Designing a minibinder against a xylose isomerase-like TIM barrel protein

The target is a xylose isomerase-like TIM barrel domain-containing protein from Bacillota.

Target sequence: MGVEVKTMKFGVQLYSLRELAAREGAEAVLRTVAQAGYDGVEFAGFYDKTPDEMDALLKKYNLEPVSAHIGADSILPQMPYIDKLKIGNIFIPWVAKETFDDPEKFSAFCSQAADLQDLLAKKGILFGYHNHAHEFEDGQDRLARLLTALPWMKSELDVFWATVAGLDPVEYMKKLGDRLAFVHIKEAAKDALAEPQPIVGEGVVDMRGVFEEMKRGGIEWAVLEVEKYPCGEAEYLCRSLENMKKLAK

Starting binder sequence: MIDPSKLSPAEFRNLIFGHRGELEYLEQYAFGNRLTSSPEYKESIAKVEAARRRLEEIKARYDAANR

In silico complex, binder last:
Amino acid sequence: MGVEVKTMKFGVQLYSLRELAAREGAEAVLRTVAQAGYDGVEFAGFYDKTPDEMDALLKKYNLEPVSAHIGADSILPQMPYIDKLKIGNIFIPWVAKETFDDPEKFSAFCSQAADLQDLLAKKGILFGYHNHAHEFEDGQDRLARLLTALPWMKSELDVFWATVAGLDPVEYMKKLGDRLAFVHIKEAAKDALAEPQPIVGEGVVDMRGVFEEMKRGGIEWAVLEVEKYPCGEAEYLCRSLENMKKLAK
Amino acid sequence: MIDPSKLSPAEFRNLIFGHRGELEYLEQYAFGNRLTSSPEYKESIAKVEAARRRLEEIKARYDAANR
Repeated sequence: MGVEVKTMKFGVQLYSLRELAAREGAEAVLRTVAQAGYDGVEFAGFYDKTPDEMDALLKKYNLEPVSAHIGADSILPQMPYIDKLKIGNIFIPWVAKETFDDPEKFSAFCSQAADLQDLLAKKGILFGYHNHAHEFEDGQDRLARLLTALPWMKSELDVFWATVAGLDPVEYMKKLGDRLAFVHIKEAAKDALAEPQPIVGEGVVDMRGVFEEMKRGGIEWAVLEVEKYPCGEAEYLCRSLENMKKLAK
Repeated sequence: MIDPSKLSPAEFRNLIFGHRGELEYLEQYAFGNRLTSSPEYKESIAKVEAARRRLEEIKARYDAANR
């Protein structure tokens, strides 16, 4: 029974540090992630850096460029970054509700995504979709509809958005099964409309259940996202990583 | 256009999370793709600010109606 056991890795979705980027620039963002002890980053754009400049920064701080949020129309223009950085996982971060709900628009999107899949698969790149809450409005499961229409597409499930949409994120992870590739670890307060996000594991998302399902499913990457901070950015990153390491054990 | 003063608490909550998701997407595009001080970047920032103002207006109209 010599099964290789992989230790879970921890990343940060760089949207989380958008205000730090505005104050101090891209290098400060990467330095902060590295100093907090994270293994890698998920991009949301590349700031004012060229592919070579960003590659140099990632190497300087020993950070893995594990994934990126890139809208379908931006994948081809951003291919120089994908290629230089060797980003292996691309997630479309948003599709409008009216696109899901109009058969002609949905068909056009699926055709565009299929063309992109042909290209990305040749490069060995995993292609998927990151949800929000609107996919689940009106008693529908638009994410399931998308995954059925595009049988190769993977999910990066965001547990905050699933929770505020009224789903049990653990039950939904089980429903996704082998279509689940990544999980966004985004915590929620009891009053998610009014309150910032608690430290991971200290809010209302069933983080114990989420991490247990990630381990059962062999999910390698836990990707932190923070929209609204209850404390300083570095403090949040450090304390959340401490808790996530305990949950991942 | 939905009148926020006519929404139940659950309907308001869903509307707000829908708008927050769109705002988050617009912010990821604008702030993460700060390539230059180009007209495209300025336009993307303007879209973010407009979306933020609309979200705040929706909240304010709901709160005023339910005071």

All structures and effects described here are computed, not measured by experiment.

1. Does mutating binder Arg13 to Gln and Glu22 to Asp improve binding, or is it a liability? Arg13 touches target Leu193 and hydrogen-bonds to the Val164 backbone, while Glu22 rests on target Trp94. The pair is predicted to be a severe liability, so the starting design stays. No reliable pose emerges. The shorter side chains may not reach their partners, but neither mutation can be blamed alone.

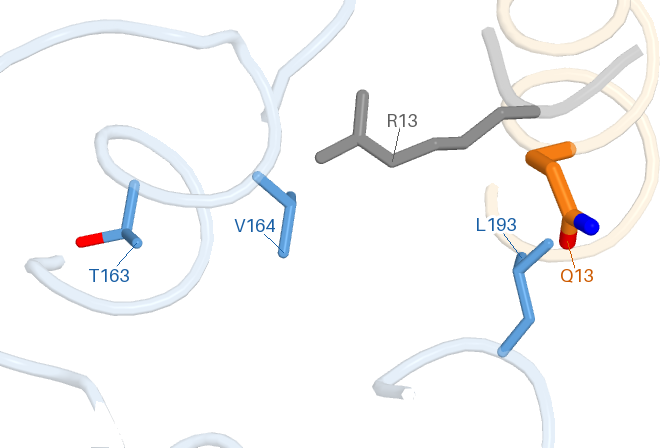
Arg13 to Gln, overlaid on the earlier pose near target Val164 and Leu193, with the old side chain gray, the new one orange and target residues blue. Here and below, any dashes link polar atoms that lie close in one sampled model; the description keeps to bonds found in a majority of the models.

2. What do Asn14 to Gln, Glu22 to Tyr and Gln28 to Met do to binding? Asn14 grazes target Glu137, Glu22 meets target Trp94, and Gln28 touches target Tyr15 and Ala44 and hydrogen-bonds to His69. They improve predicted binding, making this the best design so far. Gln14 settles against target Glu137, Tyr22 keeps the Trp94 contact, and Met28 fits among target Gln13, Tyr15, Ala44 and His69. Binder Phe12 also gains target Leu193. Fuller packing may explain the shared gain.

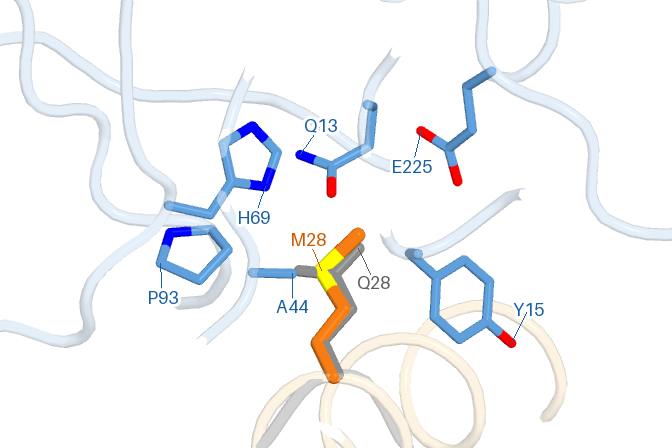
Gln28 to Met among target Gln13, Tyr15, Ala44 and His69.

3. Does a candidate with Gln14 to Asn and Gly18 to Leu match, exceed or fall short of the best design so far? Gln14 lies against target Glu137, and Gly18 only skims target Trp94 and Glu137. It roughly matches it in predicted binding and is not adopted. Asn14 has no steady partner, while Leu18 reaches target Ala133, His134 and Glu137, so a loss and a gain may cancel.

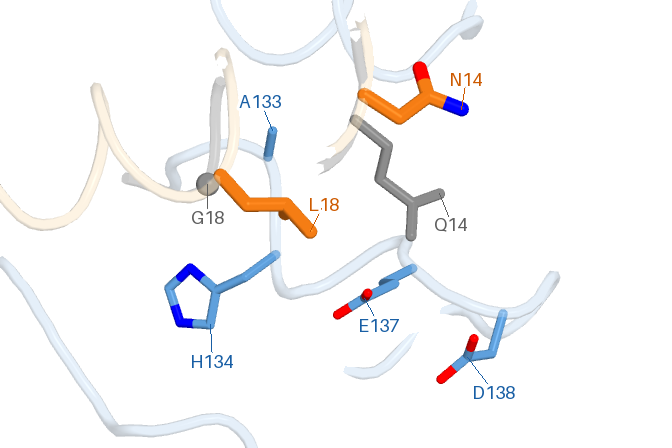
Gly18 to Leu and Gln14 to Asn near target Ala133, His134 and Glu137.

4. Do Arg13 to Ala, Phe17 to Leu and Arg20 to Lys sacrifice binding strength? Arg13 touches target Leu193, and Phe17 nestles among target Trp161, Val164, Ala192 and Leu193. Arg20 forms a salt bridge with target Glu227 and a hydrogen bond to the Ala192 backbone. Yes, predicted strength drops. Ala13 hardly reaches Leu193, Leu17 loses Trp161 and Ala192, and Lys20 trades both polar links for contact with Leu193. The smaller side chains probably cover this patch less well.

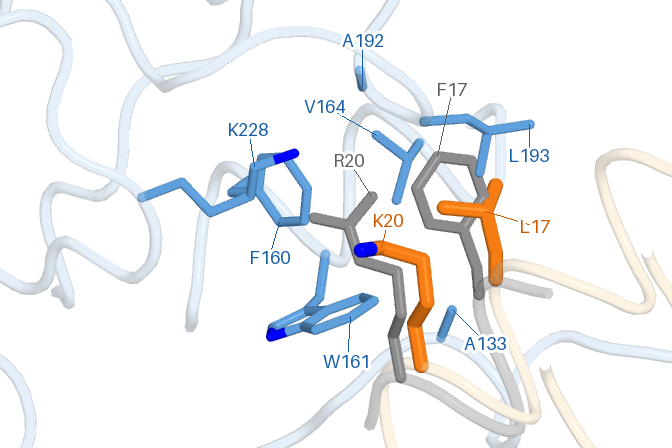
Phe17 to Leu and Arg20 to Lys near target Trp161, Val164, Ala192 and Leu193.

5. Phe17 to Val and Tyr22 to Phe: keep or toss? Phe17 occupies the target's hydrophobic patch around Trp161, and Tyr22 leans on target Trp94. Toss, since modelled binding worsens. Phe22 still meets Trp94, but Val17 loses target Ala192, and binder Phe12 and Arg13 let go of target Leu193. Valine, small and poorly suited to helices, is the likelier cause, though it is not tested alone.

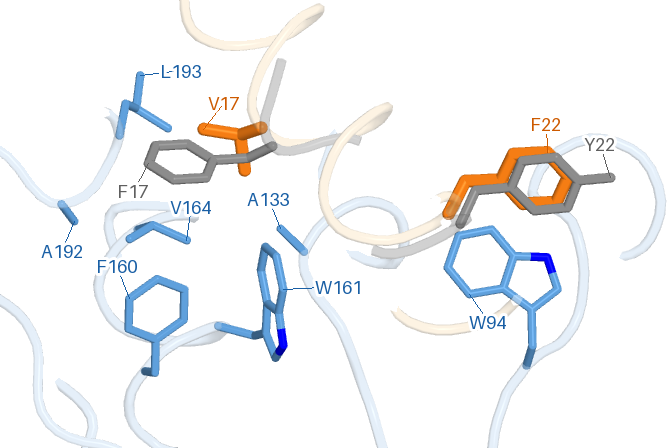
Phe17 to Val and Tyr22 to Phe with target Trp94, Trp161, Val164 and Leu193.

6. What is the expected outcome of Arg13 to Lys, Tyr22 to Glu and Met28 to Glu? The old residues touch, respectively, target Leu193, Trp94 and the pocket around His69. Binding is probably about unchanged, and the candidate is not carried forward. Lys13 makes no lasting contact, Glu22 still meets Trp94, and Glu28 hydrogen-bonds to His69. That bond may offset the cost of placing a negative charge near target Glu225.

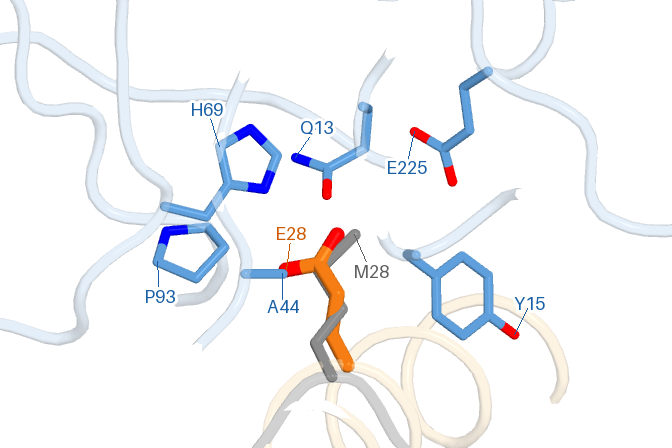
Met28 to Glu beside target Tyr15, Ala44, His69 and Glu225.

7. Are Glu24 to Pro and Glu27 to Gln an improvement or a liability? Both glutamates touch target Tyr15. Glu24 also hydrogen-bonds to target His132 and pairs with Lys186, while Glu27 hydrogen-bonds to Tyr15 and pairs with target Arg18. They are a major predicted liability, and the binder cannot be placed with confidence. Neither replacement can form a salt bridge, and proline probably distorts the binding helix as well.

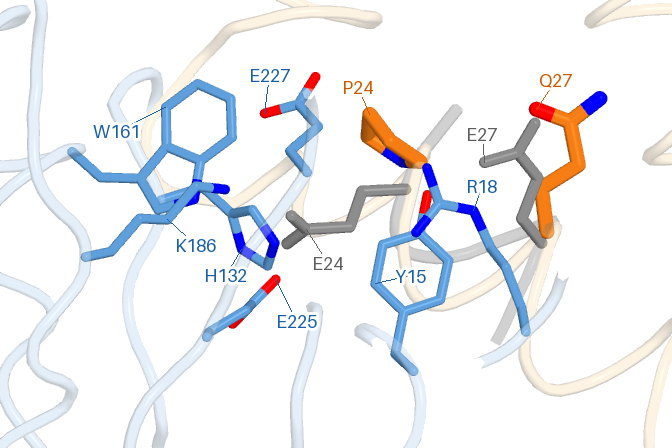
Glu24 to Pro and Glu27 to Gln, overlaid on the earlier pose near target Tyr15, Arg18, His132 and Lys186.

8. How do Phe17 to Leu, Met28 to Gln and Arg34 to Ile affect binding? Phe17 covers the target's Trp161 patch, Met28 sits in its His69 pocket, and Arg34, in a binder loop, brushes target Tyr47 and Asp48. They impair computed binding. Leu17 again loses target Trp161 and Ala192, Gln28 regains its hydrogen bond to His69 but leaves target Gln13, and Ile34 just grazes Asp48. A second setback involving Leu17 suggests that the aromatic ring matters.

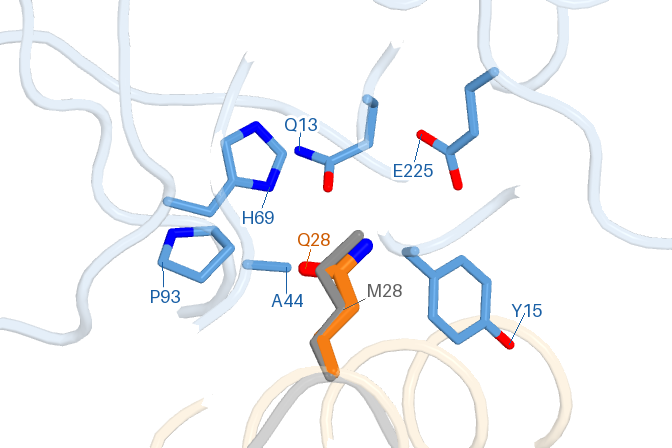
Met28 to Gln among target Gln13, Tyr15, Ala44 and His69.

9. With Arg13 to Glu, Phe17 to Met and Glu24 to Lys, does binding hold, rise or fall? Arg13 and Phe17 share the patch around target Leu193, and Glu24 pairs with target Lys186. Predicted binding falls far short of the best design so far, with no dependable pose. Lys24 would face the like-charged Lys186, a plausible cause, although the other mutations may contribute.

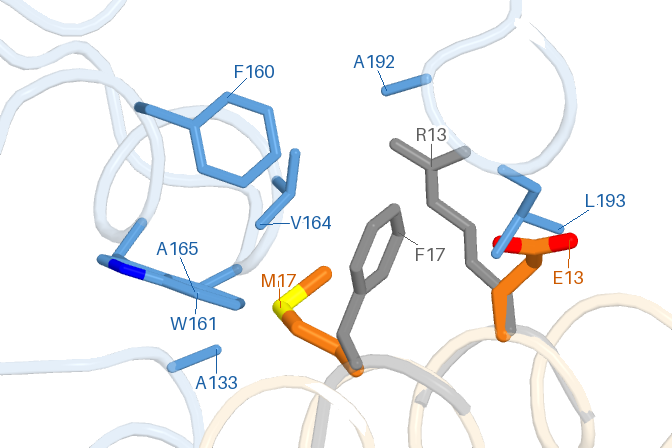
Phe17 to Met and Arg13 to Glu, overlaid on the earlier pose near target Trp161, Val164 and Leu193.

10. Do Arg20 to Pro and Tyr25 to Asn cost binding strength? Arg20 links to target Ala192 and Glu227, and Tyr25 lies across target Pro93 and Trp94. Yes, the predicted cost is large, and the binder's placement is uncertain. Proline lacks the backbone hydrogen-bond donor that a helix needs, and asparagine offers little surface to Trp94, so either could be responsible.

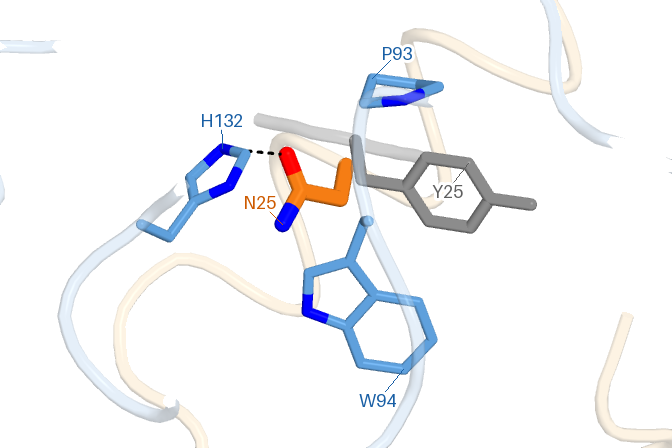
Tyr25 to Asn beside target Pro93, Trp94 and His132.

11. Are Arg13 to Gln, Phe17 to Asn and Phe31 to Met worth keeping? Arg13 touches target Leu193, Phe17 fills the adjoining patch, and Phe31 rests on target Arg18. No, modelled binding is far worse, and no trustworthy pose results. A small polar asparagine probably suits the hydrophobic patch badly, but this candidate cannot separate the three effects.

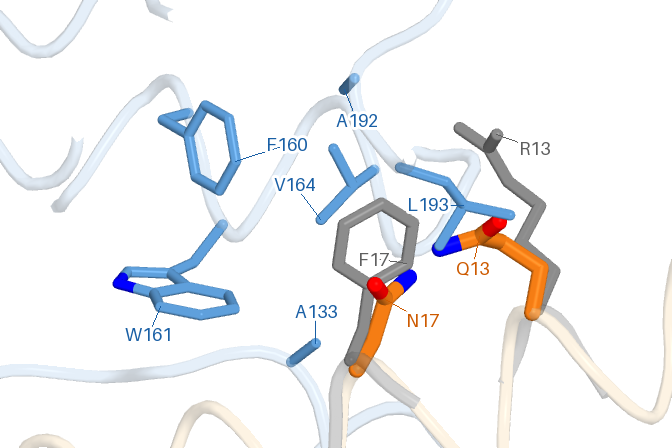
Phe17 to Asn and Arg13 to Gln, overlaid on the earlier pose near target Trp161, Val164 and Leu193.

12. What should be expected from Gln14 to Lys, Tyr25 to Leu and Glu27 to Phe? Gln14 meets target Glu137, Tyr25 covers target Pro93 and Trp94, and Glu27 makes polar links to target Tyr15 and Arg18. Binding is expected to be greatly diminished. The pose is too uncertain to explain why, though phenylalanine cannot make those polar links and leucine has no ring to lay against Trp94.

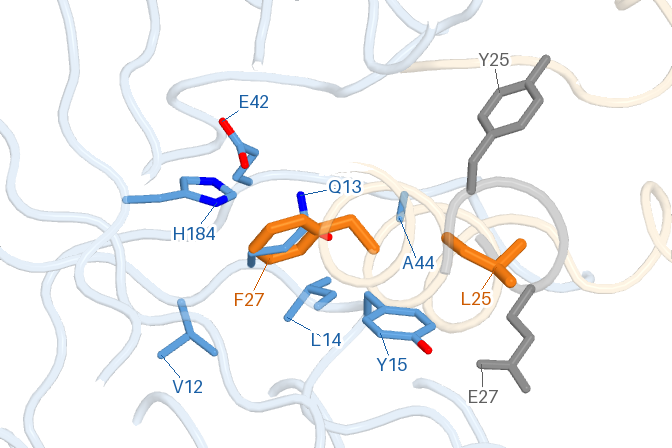
Tyr25 to Leu and Glu27 to Phe, overlaid on the earlier pose near target Gln13, Tyr15 and Ala44.

13. Do Arg20 to His, Glu27 to Leu and Phe31 to Tyr help or hinder binding? Arg20 holds target Ala192 and Glu227, Glu27 holds target Tyr15 and Arg18, and Phe31 also touches Arg18. They are predicted to hinder it severely. His20 merely touches target Leu193, Leu27 keeps only nonpolar contact with Tyr15, and Tyr31 stays on Arg18. Binder Phe12, Arg13 and Ile16 all leave Leu193. The lost salt bridges and packing probably outweigh new hydrogen bonds elsewhere.

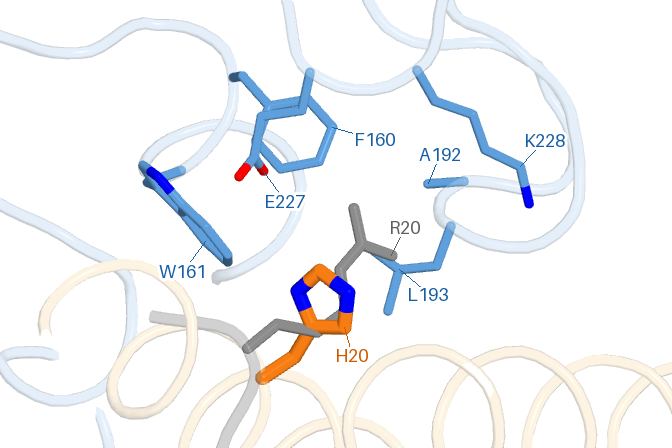
Arg20 to His near target Ala192, Leu193 and Glu227.

14. What about Glu24 to Trp, Tyr25 to Ile and Arg34 to Leu? Glu24 bonds with target His132 and Lys186, Tyr25 covers target Pro93 and Trp94, and Arg34 skims target Tyr47 and Asp48. They sharply impair predicted binding. Trp24 contacts target Tyr15, Ala44, His69 and Pro93 and hydrogen-bonds to Glu225, Ile25 keeps the same partners, and Leu34 has no steady one. Tryptophan forfeits the salt bridge and may crowd its neighbours, since binder Met28 loses target Gln13 and Tyr15, and Phe31 loses target Arg18.

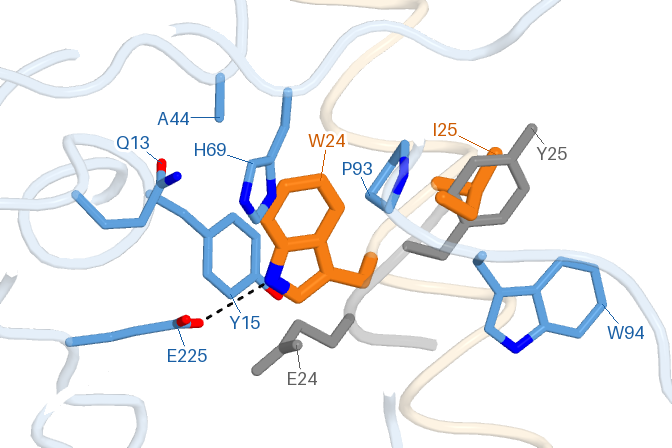
Glu24 to Trp and Tyr25 to Ile among target Tyr15, His69, Pro93, Trp94 and Glu225.

15. Does a candidate with Phe31 to Met and Asp63 to Tyr equal, exceed or trail the best design so far? Phe31 leans on target Arg18, while Asp63, in the binder's second helix, has no steady target contact. It exceeds it in predicted binding and takes its place. Met31 reaches target Tyr15 and Ala44 as well as Arg18, and binder Arg13 regains its hydrogen bond to target Val164. Flexible methionine may fit better, although Tyr63, still without a partner, could help indirectly.

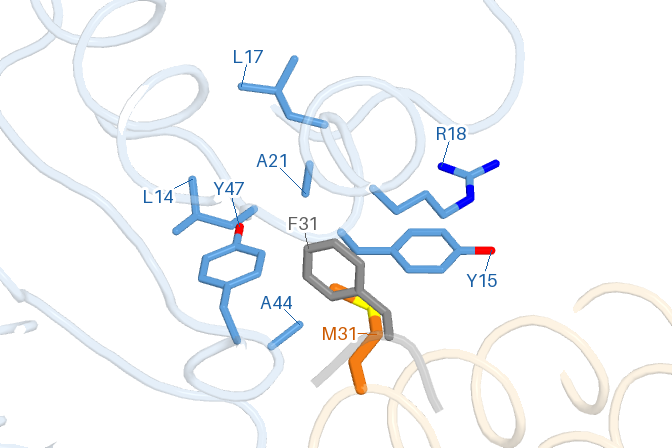
Phe31 to Met beside target Tyr15, Arg18 and Ala44.

16. Is binding strength sacrificed by mutating binder Leu15 to Tyr, Ser38 to Asp and Ala50 to Arg? They sit in the first helix, the loop and the second helix, none in steady contact with the target. Yes, predicted strength declines. The new residues find no steady partners either, and binder Arg34 loses contact with target Asp48. The contacts do little to explain this result.

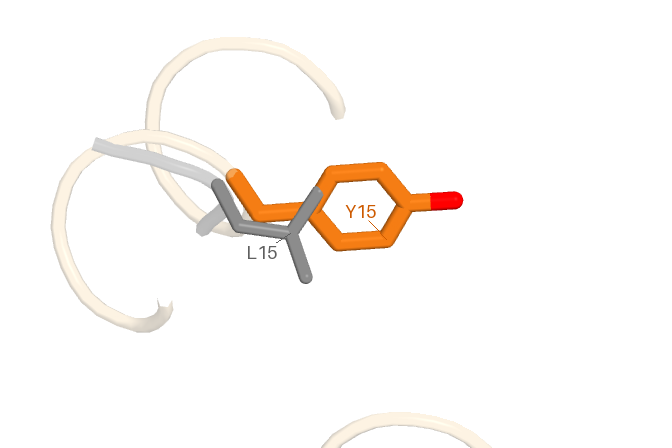
Binder Leu15 to Tyr, with no target residue close enough to be drawn.

The best design overall is candidate 15, which has a confidently predicted interface. It carries Asn14 to Gln, Glu22 to Tyr and Gln28 to Met from candidate 2, plus Phe31 to Met and Asp63 to Tyr.

Final binder sequence: MIDPSKLSPAEFRQLIFGHRGYLEYLEMYAMGNRLTSSPEYKESIAKVEAARRRLEEIKARYYAANR

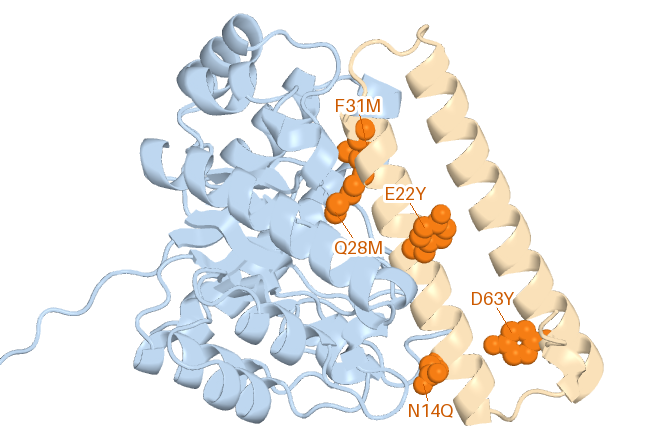
The final complex, with the target pale blue, the binder pale orange and side chains that differ from the start as orange spheres.

The predictions favor an unbroken first helix that combines hydrophobic packing with matched charges, although each residue's role is inferred from combined mutations. Binder position 17 appears to need an aromatic ring against target Trp161, Val164, Ala192 and Leu193, as does position 25 against target Pro93 and Trp94. Binder Arg20 suits target Glu227 and the Ala192 backbone, Glu24 suits target His132 and Lys186, and Glu27 suits target Tyr15.

Flexible methionines at binder positions 28 and 31 are favored around target Tyr15 and Ala44, though glutamate is tolerated at 28 in one combination, and positions 14 and 22 also allow some variation. The predictions argue against proline in the helix, smaller or polar residues at 17 and 25, bulky or positive ones at 24, and loss of charge at 20 or 27. Even positions without target contacts cannot be assumed free to change.